# Side-chain replacements in a nanobody against an HPt domain-containing protein

Our target is an HPt domain-containing protein from Neosynechococcus sphagnicola: MQEPSHQNDPPSENPINWEFLHQLSDGDTEFQMELLDVFVTDTQSNLDLIKTAIAAQDCRGVEQSAHRIKGASGSLGITAMQSVAATLEDQARDQQLTDAIELLSRLEWLLQTVEAAGSLAS

Our starting binder is this nanobody, numbered sequentially along its chain: QVQLQESGGGLVQPGGSLTLSCAASGYTGSLLKDGWFRQAPGKENEGVAAIYGFTRKITYADSVKGRFTISRDNAKDTVYLRMNSLKPEDTAIYYCASIYLNREDFPLEKYWGQGTQVTVSS

Structure prediction before any mutation:
Amino acid sequence: MQEPSHQNDPPSENPINWEFLHQLSDGDTEFQMELLDVFVTDTQSNLDLIKTAIAAQDCRGVEQSAHRIKGASGSLGITAMQSVAATLEDQARDQQLTDAIELLSRLEWLLQTVEAAGSLAS
Amino acid sequence: QVQLQESGGGLVQPGGSLTLSCAASGYTGSLLKDGWFRQAPGKENEGVAAIYGFTRKITYADSVKGRFTISRDNAKDTVYLRMNSLKPEDTAIYYCASIYLNREDFPLEKYWGQGTQVTVSS
Repeated sequence: MQEPSHQNDPPSENPINWEFLHQLSDGDTEFQMELLDVFVTDTQSNLDLIKTAIAAQDCRGVEQSAHRIKGASGSLGITAMQSVAATLEDQARDQQLTDAIELLSRLEWLLQTVEAAGSLAS
Repeated sequence: QVQLQESGGGLVQPGGSLTLSCAASGYTGSLLKDGWFRQAPGKENEGVAAIYGFTRKITYADSVKGRFTISRDNAKDTVYLRMNSLKPEDTAIYYCASIYLNREDFPLEKYWGQGTQVTVSS
């Protein structure tokens, strides 16, 4: 299994669109941190559910949890995670879990990057 | 649909105290922010105090720090603002506002109360 693909350049290391979050939060910096903390917590839970669902070959479980990650990522403007979650959701809907562990690993890495970026901004 | 109802306003002499409450009714998602705002005649809305539901942080405007205390009773879905050492400058309509998150699909739902008048005068 290969680790998530990434670029040499730091732009892929900053997954958070702070301008988007500023607009979403009406400029409330504390609320921005609240949103990111909820996102990290909820997304970690959904990733854990995906891991369990993959082990059980539960395609519907993978699809449902990936759908929630896609929605949450999109609402916060975290487009890298939204894109990977959408791919995982689509494949699970088609009952194809061949790439699921790789996509899960990509999402786990991206979430760690989001968490790190959020901590540095606080 | 969440509805917010403020109460506890009134007329009070300088140096007096009031406690405002804001009761939420209806369906509620995950609470992200409960806040008190105020609008004095001819002035912009000012944030007075906030509780962030996930991080549990509390913030106050500098003008009320040390005099006002925000708290929440989660069992009653009610947020309070205890106001001590009231000054004529505190005269305003006080509004509660709440932001909830539907964690299934991550939309923010913002609600605003109708307001309660606080008047501080001799």

All the structures and binding effects we discuss are computed, and none has been measured.

## Lys33 to Met and Phe106 to Leu

We begin with binder Lys33, which pairs with target Asp28 and touches Phe31, and binder Phe106, which rests against target Val38, Ala72, Ser75 and Leu76. Replacing them with Met and Leu is computed to be strongly unfavorable.

No reliable binding mode emerges. Losing either the salt bridge or the aromatic ring could be responsible.

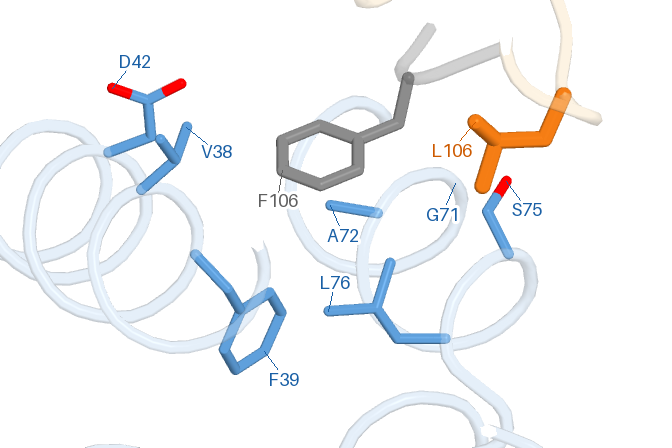
Phe106 to Leu, overlaid on the earlier pose, with the old side chain gray, the new one orange, and target residues including Val38 and Leu76 blue. Here and below, any dashes link polar atoms that lie close in one sampled model; some don't hold up in repeat predictions, and the text doesn't count them.

## Thr55 to Asp and Phe106 to Arg

Binder Thr55 hydrogen-bonds to target Glu34 and touches Asp37. This mutant makes it Asp and gives Phe106's largely nonpolar site an Arg. The pair is computed to be highly unfavorable.

Again the binder has no dependable placement. Plausibly, Asp repels its acidic neighbors, or Arg is costly to bury.

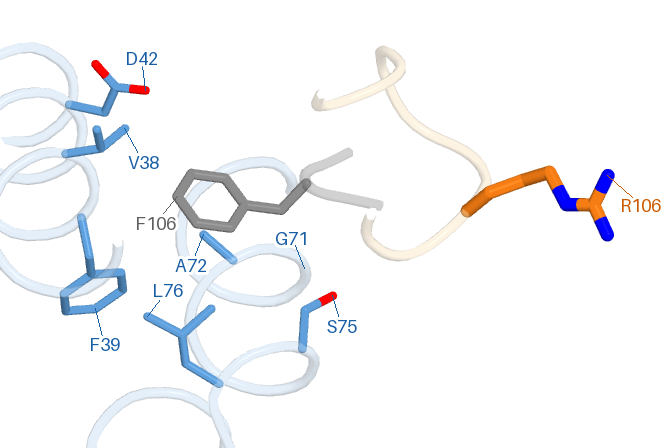
Phe106 to Arg, overlaid on the earlier pose near target Val38, Phe39 and Leu76.

## Tyr52 to His and Phe106 to Val

Now take binder Tyr52, which hydrogen-bonds to target Asp28 and lies against Glu30, Phe31 and Glu34. Changing it to His, with Val replacing Phe106, is computed to be very unfavorable, so the starting design remains the running best.

The complex is too uncertain to read, but both side chains shrink and may leave gaps.

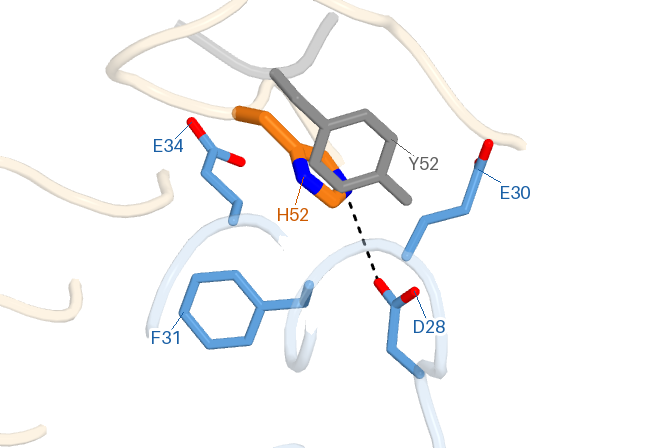
Tyr52 to His, beside target Asp28, Glu30, Phe31 and Glu34.

## Leu31 to Val and Thr55 to Arg

Binder Leu31, which only grazes target Glu34, becomes Val, while Thr55, beside target Glu34 and Asp37, becomes Arg. This mutant is computed to be favorable and becomes the running best.

Val31 makes no lasting contact. Arg55 keeps the backbone hydrogen bond to target Glu34, reaches Met33, and forms salt bridges with Glu30 and Asp37. A long, positive side chain probably suits this acidic helix, though we cannot separate the two replacements.

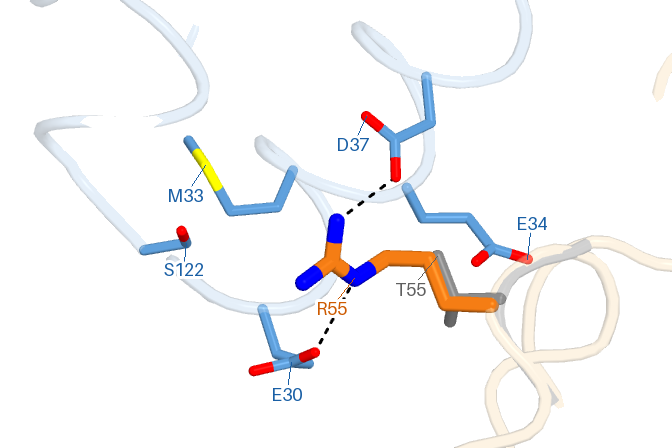
Thr55 to Arg, with target Glu30, Met33, Glu34 and Asp37.

## Gly53 to Ile and Phe106 to Trp

Binder Gly53 hydrogen-bonds to target Glu34 through its backbone, and Phe106 now touches target Val38, Phe39, Ala72 and Leu76. With Ile and Trp in their places, the result is computed to be favorable, and we carry both forward.

Ile53 retains the backbone bond. Trp106 covers the same patch and adds a hydrogen bond to target Asp42 and a backbone one to Ser75. Binder Glu104 also pairs with target Arg68. Trp's broad ring and polar NH seem well matched here, although Ile53 may contribute.

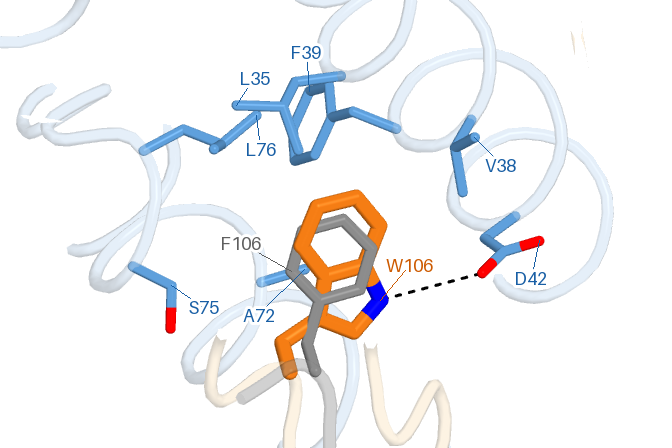
Phe106 to Trp, among target Val38, Phe39, Asp42, Ser75 and Leu76.

## Phe54 to Asn and Thr59 to Ser

Binder Phe54 lies along target Glu34, Asp37, Val38 and Thr41, whereas Thr59 just brushes target Glu30. Substituting Asn and Ser is computed to be unfavorable.

Asn54 adds a hydrogen bond to Glu34 but gives up Asp37 and Thr41, and Ser59 has no stable contact. The new bond apparently does not repay the lost surface.

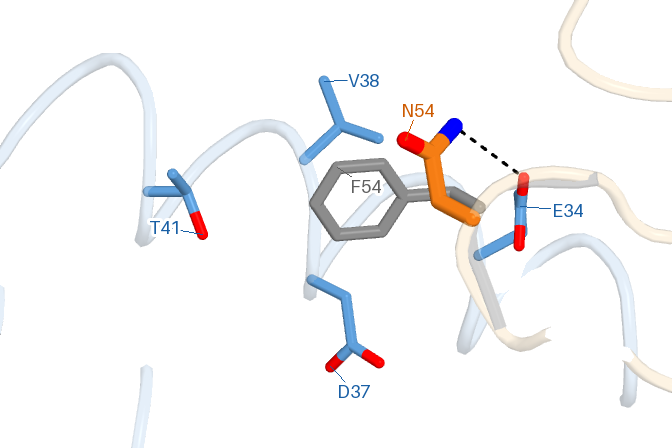
Phe54 to Asn, facing target Glu34, Asp37, Val38 and Thr41.

## Arg103 to Trp and Pro107 to Asp

Binder Arg103 touches target Val38 and forms a salt bridge with Asp42, while binder Pro107 has no persistent partner. They become Trp and Asp. The combination is computed to be favorable, giving us a new running best.

Trp103 leans on Val38 and Asp42, and Asp107 still has no steady partner. Binder Glu104 loses its bridge to target Arg68, and Trp106 loses some contact with Asp42. Aromatic burial or a changed loop shape might compensate, but the contacts alone do not explain the gain.

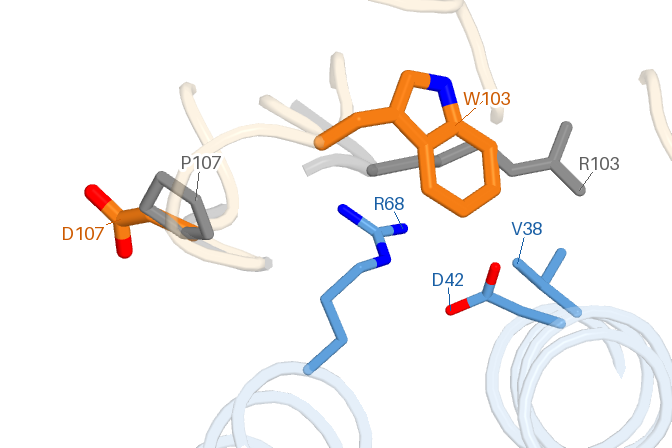
Arg103 to Trp and Pro107 to Asp, with target Val38, Asp42 and Arg68.

## Phe54 to Arg and Trp103 to Arg

Here two binder rings become Arg: Phe54, spanning target Glu34 to Thr41, and Trp103, over target Val38 and Asp42. The exchange is computed to be unfavorable.

Arg54 bridges to target Asp37 and hydrogen-bonds to Thr41, and Arg103 regains its bridge to Asp42. But notice the binder's neighbors: Arg55 switches its bridge from Asp37 to Glu34, and Lys57 loses its bridge to target Glu30. The added charge may largely reshuffle partners, at the price of two rings.

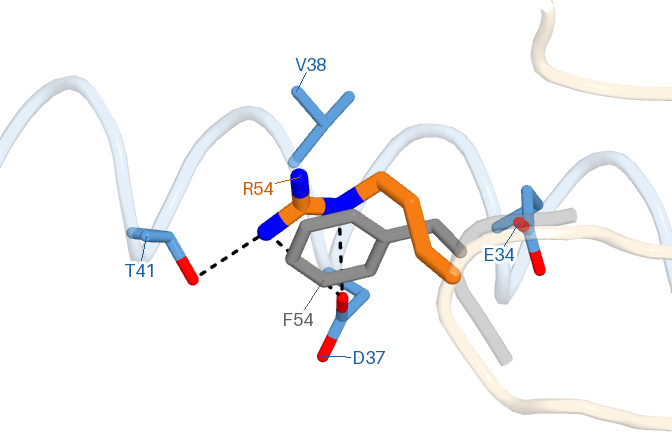
Phe54 to Arg, alongside target Glu34, Asp37, Val38 and Thr41.

## Leu101 to Asp and Leu108 to Thr

Binder Leu101 skims target Val38, and Leu108 nestles against target Leu24 and Leu35. The mutant with Asp and Thr is computed to be strongly unfavorable.

Asp101 holds no regular contact, Thr108 scarcely reaches Leu35, and binder Lys110 loses its hydrogen bond to the Leu24 backbone. Lost hydrophobic contact is a likely cause.

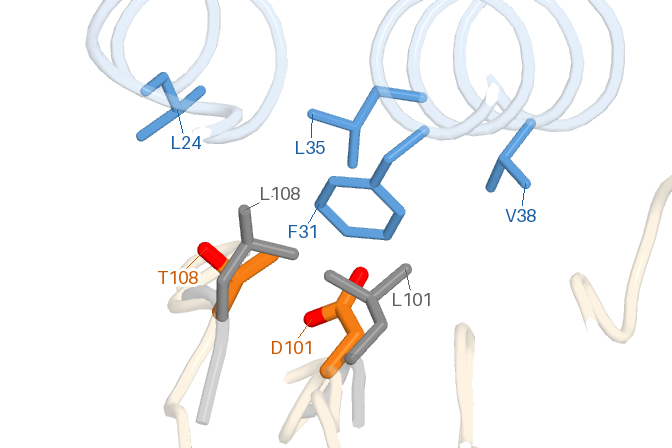
Leu108 to Thr and Leu101 to Asp, near target Leu24, Phe31, Leu35 and Val38.

## Tyr52 to Arg and Leu108 to Phe

Arg replaces binder Tyr52 at target Asp28, Glu30 and Phe31, and Phe replaces Leu108 at target Leu24 and Leu35. Together they are computed to be highly unfavorable.

We get no trustworthy arrangement to inspect. Arg may be a poor substitute for the flat ring despite the nearby acids, or Phe may crowd the leucines.

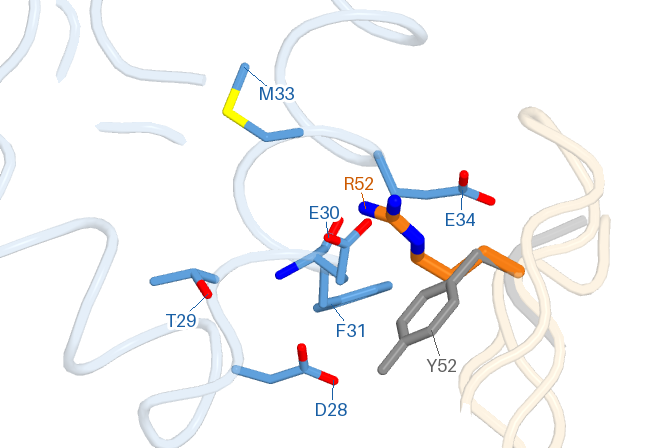
Tyr52 to Arg, overlaid on the earlier pose beside target Asp28, Glu30 and Phe31.

## Tyr52 to Asn and Arg55 to Ile

Binder Tyr52, the partner of target Asp28, becomes Asn. Binder Arg55, which runs along target Met33 and Glu34 and bridges to Asp37, becomes Ile. This is computed to be unfavorable by a wide margin.

Asn52 hardly reaches Tyr's former neighbors. Ile55 touches target Glu30 and Glu34 but cannot form a salt bridge. Although a few contacts appear elsewhere, binder Ile53 and Phe54 lose their backbone bonds to Glu34, suggesting that the whole loop sits differently.

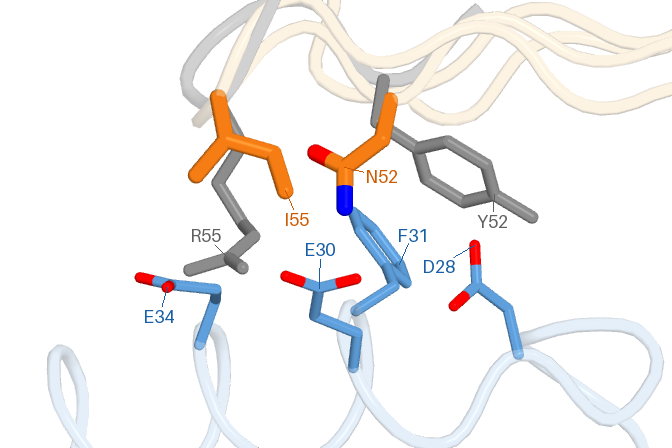
Arg55 to Ile and Tyr52 to Asn, with the old binder overlaid on the new pose near target Asp28, Glu30, Phe31 and Glu34.

## Leu32 to Gly and Asp105 to Glu

Binder Leu32 sits against target Phe31, and Asp105 lightly touches target Ser75. Changing them to Gly and Glu is computed to be unfavorable.

Gly32 gains a backbone hydrogen bond to target Glu34, binder Val31 reaches target Val38, and Glu105 stays marginal. Losing the Phe31 contact, or loosening the loop with Gly, may outweigh those gains.

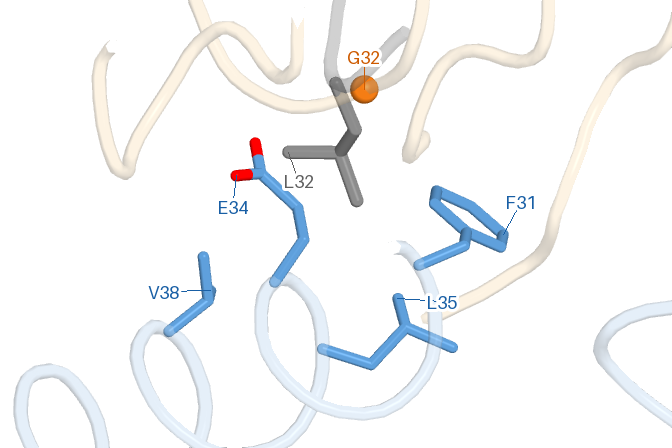
Leu32 to Gly, with target Phe31, Glu34, Leu35 and Val38.

## Lys57 to Arg and Leu101 to Ile

Binder Lys57, paired with target Glu30, becomes Arg, and Leu101, at the fringe of target Val38, becomes Ile. The effect is computed to be roughly neutral, so the running best stands.

Arg57 keeps the salt bridge, and Ile101 has no sustained contact. Each replacement preserves its position's chemistry, which probably explains the similar result.

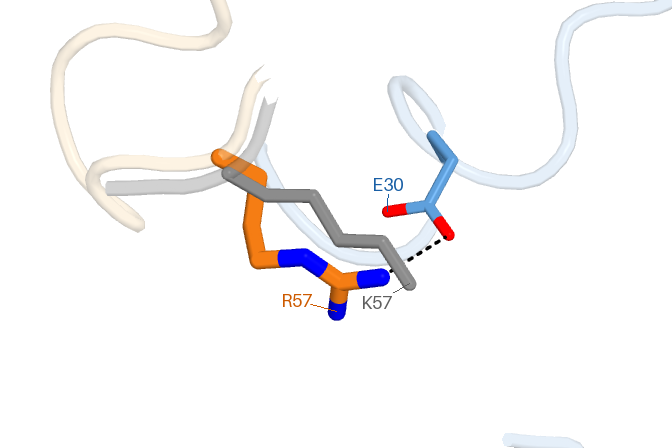
Lys57 to Arg, opposite target Glu30.

## Arg55 to Thr and Asp107 to Pro

This mutant restores two starting residues: Thr for Arg55, which touches target Met33, Glu34 and Asp37, and Pro for Asp107, which lacks a steady target partner. The reversal is computed to be very unfavorable.

Thr55 hydrogen-bonds to Glu34 but misses Met33 and Asp37. Pro107 remains unengaged, while binder Trp106 shifts some contact from target Ser75 to Asp42. This fits a role for Arg55's reach and charge, though position 107 may matter through loop shape.

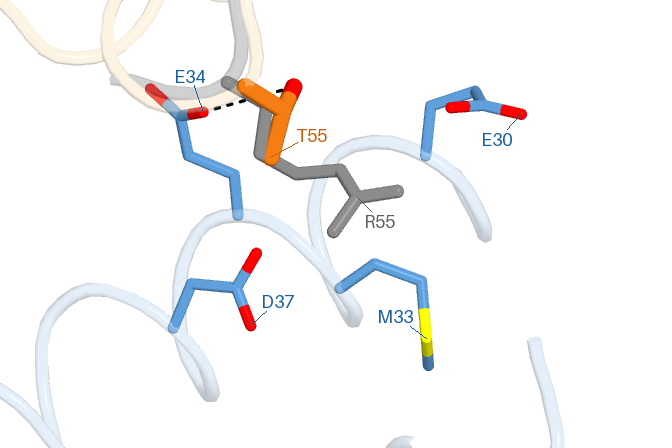
Arg55 to Thr, beside target Glu30, Met33, Glu34 and Asp37.

## Tyr52 to Arg and Lys57 to Tyr

Binder Tyr52 covers target Asp28, Glu30 and Phe31, and Lys57 bridges to that same Glu30. Putting Arg at 52 and Tyr at 57 is computed to be strongly unfavorable.

The binding geometry is unresolved. Every mutant lacking Tyr52 fares badly, which suggests that its ring matters, but each also carries a second replacement.

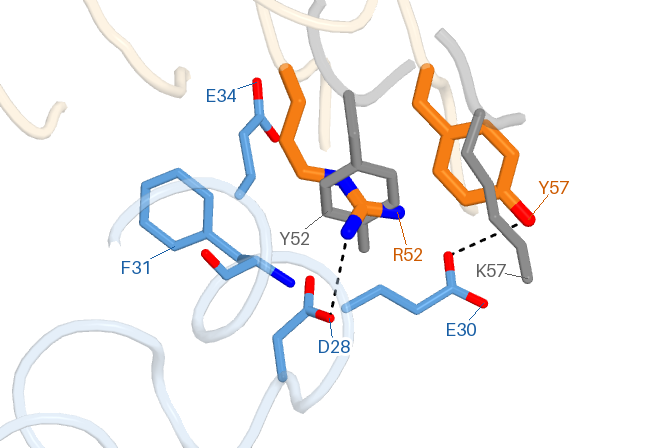
Tyr52 to Arg and Lys57 to Tyr, with target Asp28, Glu30, Phe31 and Glu34.

## What this target wants from a binder

The overall best carries Leu31 to Val, Gly53 to Ile, Thr55 to Arg, Arg103 to Trp, Phe106 to Trp and Pro107 to Asp. It is computed to be far more favorable than the start, with a confidently predicted interface.

Here is its sequence: QVQLQESGGGLVQPGGSLTLSCAASGYTGSVLKDGWFRQAPGKENEGVAAIYIFRRKITYADSVKGRFTISRDNAKDTVYLRMNSLKPEDTAIYYCASIYLNWEDWDLEKYWGQGTQVTVSS

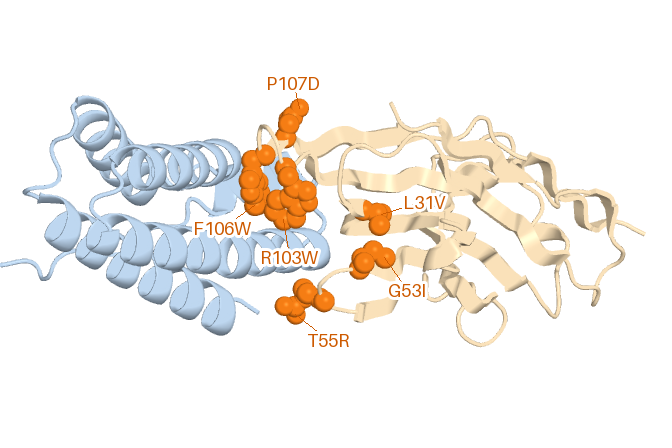
The final complex, with the target pale blue, the binder pale orange, and side chains that differ from the start as orange spheres.

Because the replacements come in pairs, our lessons about single positions are inferences. Against the target's acids, the predictions favor positive binder residues: Lys110 for Asp26, Lys33 for Asp28, Lys or Arg at 57 for Glu30, and Arg55 for Asp37. Binder positions 53 to 55 also hold target Glu34 through backbone hydrogen bonds.

They favor aromatic rings too: Tyr52 over target Phe31, Phe54 and Trp103 around target Val38, and Trp106 against target Phe39, Ala72 and Leu76. Aliphatic side chains complete the cover, with Leu32 and Ile99 on target Phe31, and Leu108 on target Leu24 and Leu35.

The predictions argue against shrinking the side chains at 32, 52, 54, 55, 106 and 108, and against trading rings for Arg simply because the target is acidic. They favor positive charge placed alongside an intact hydrophobic surface.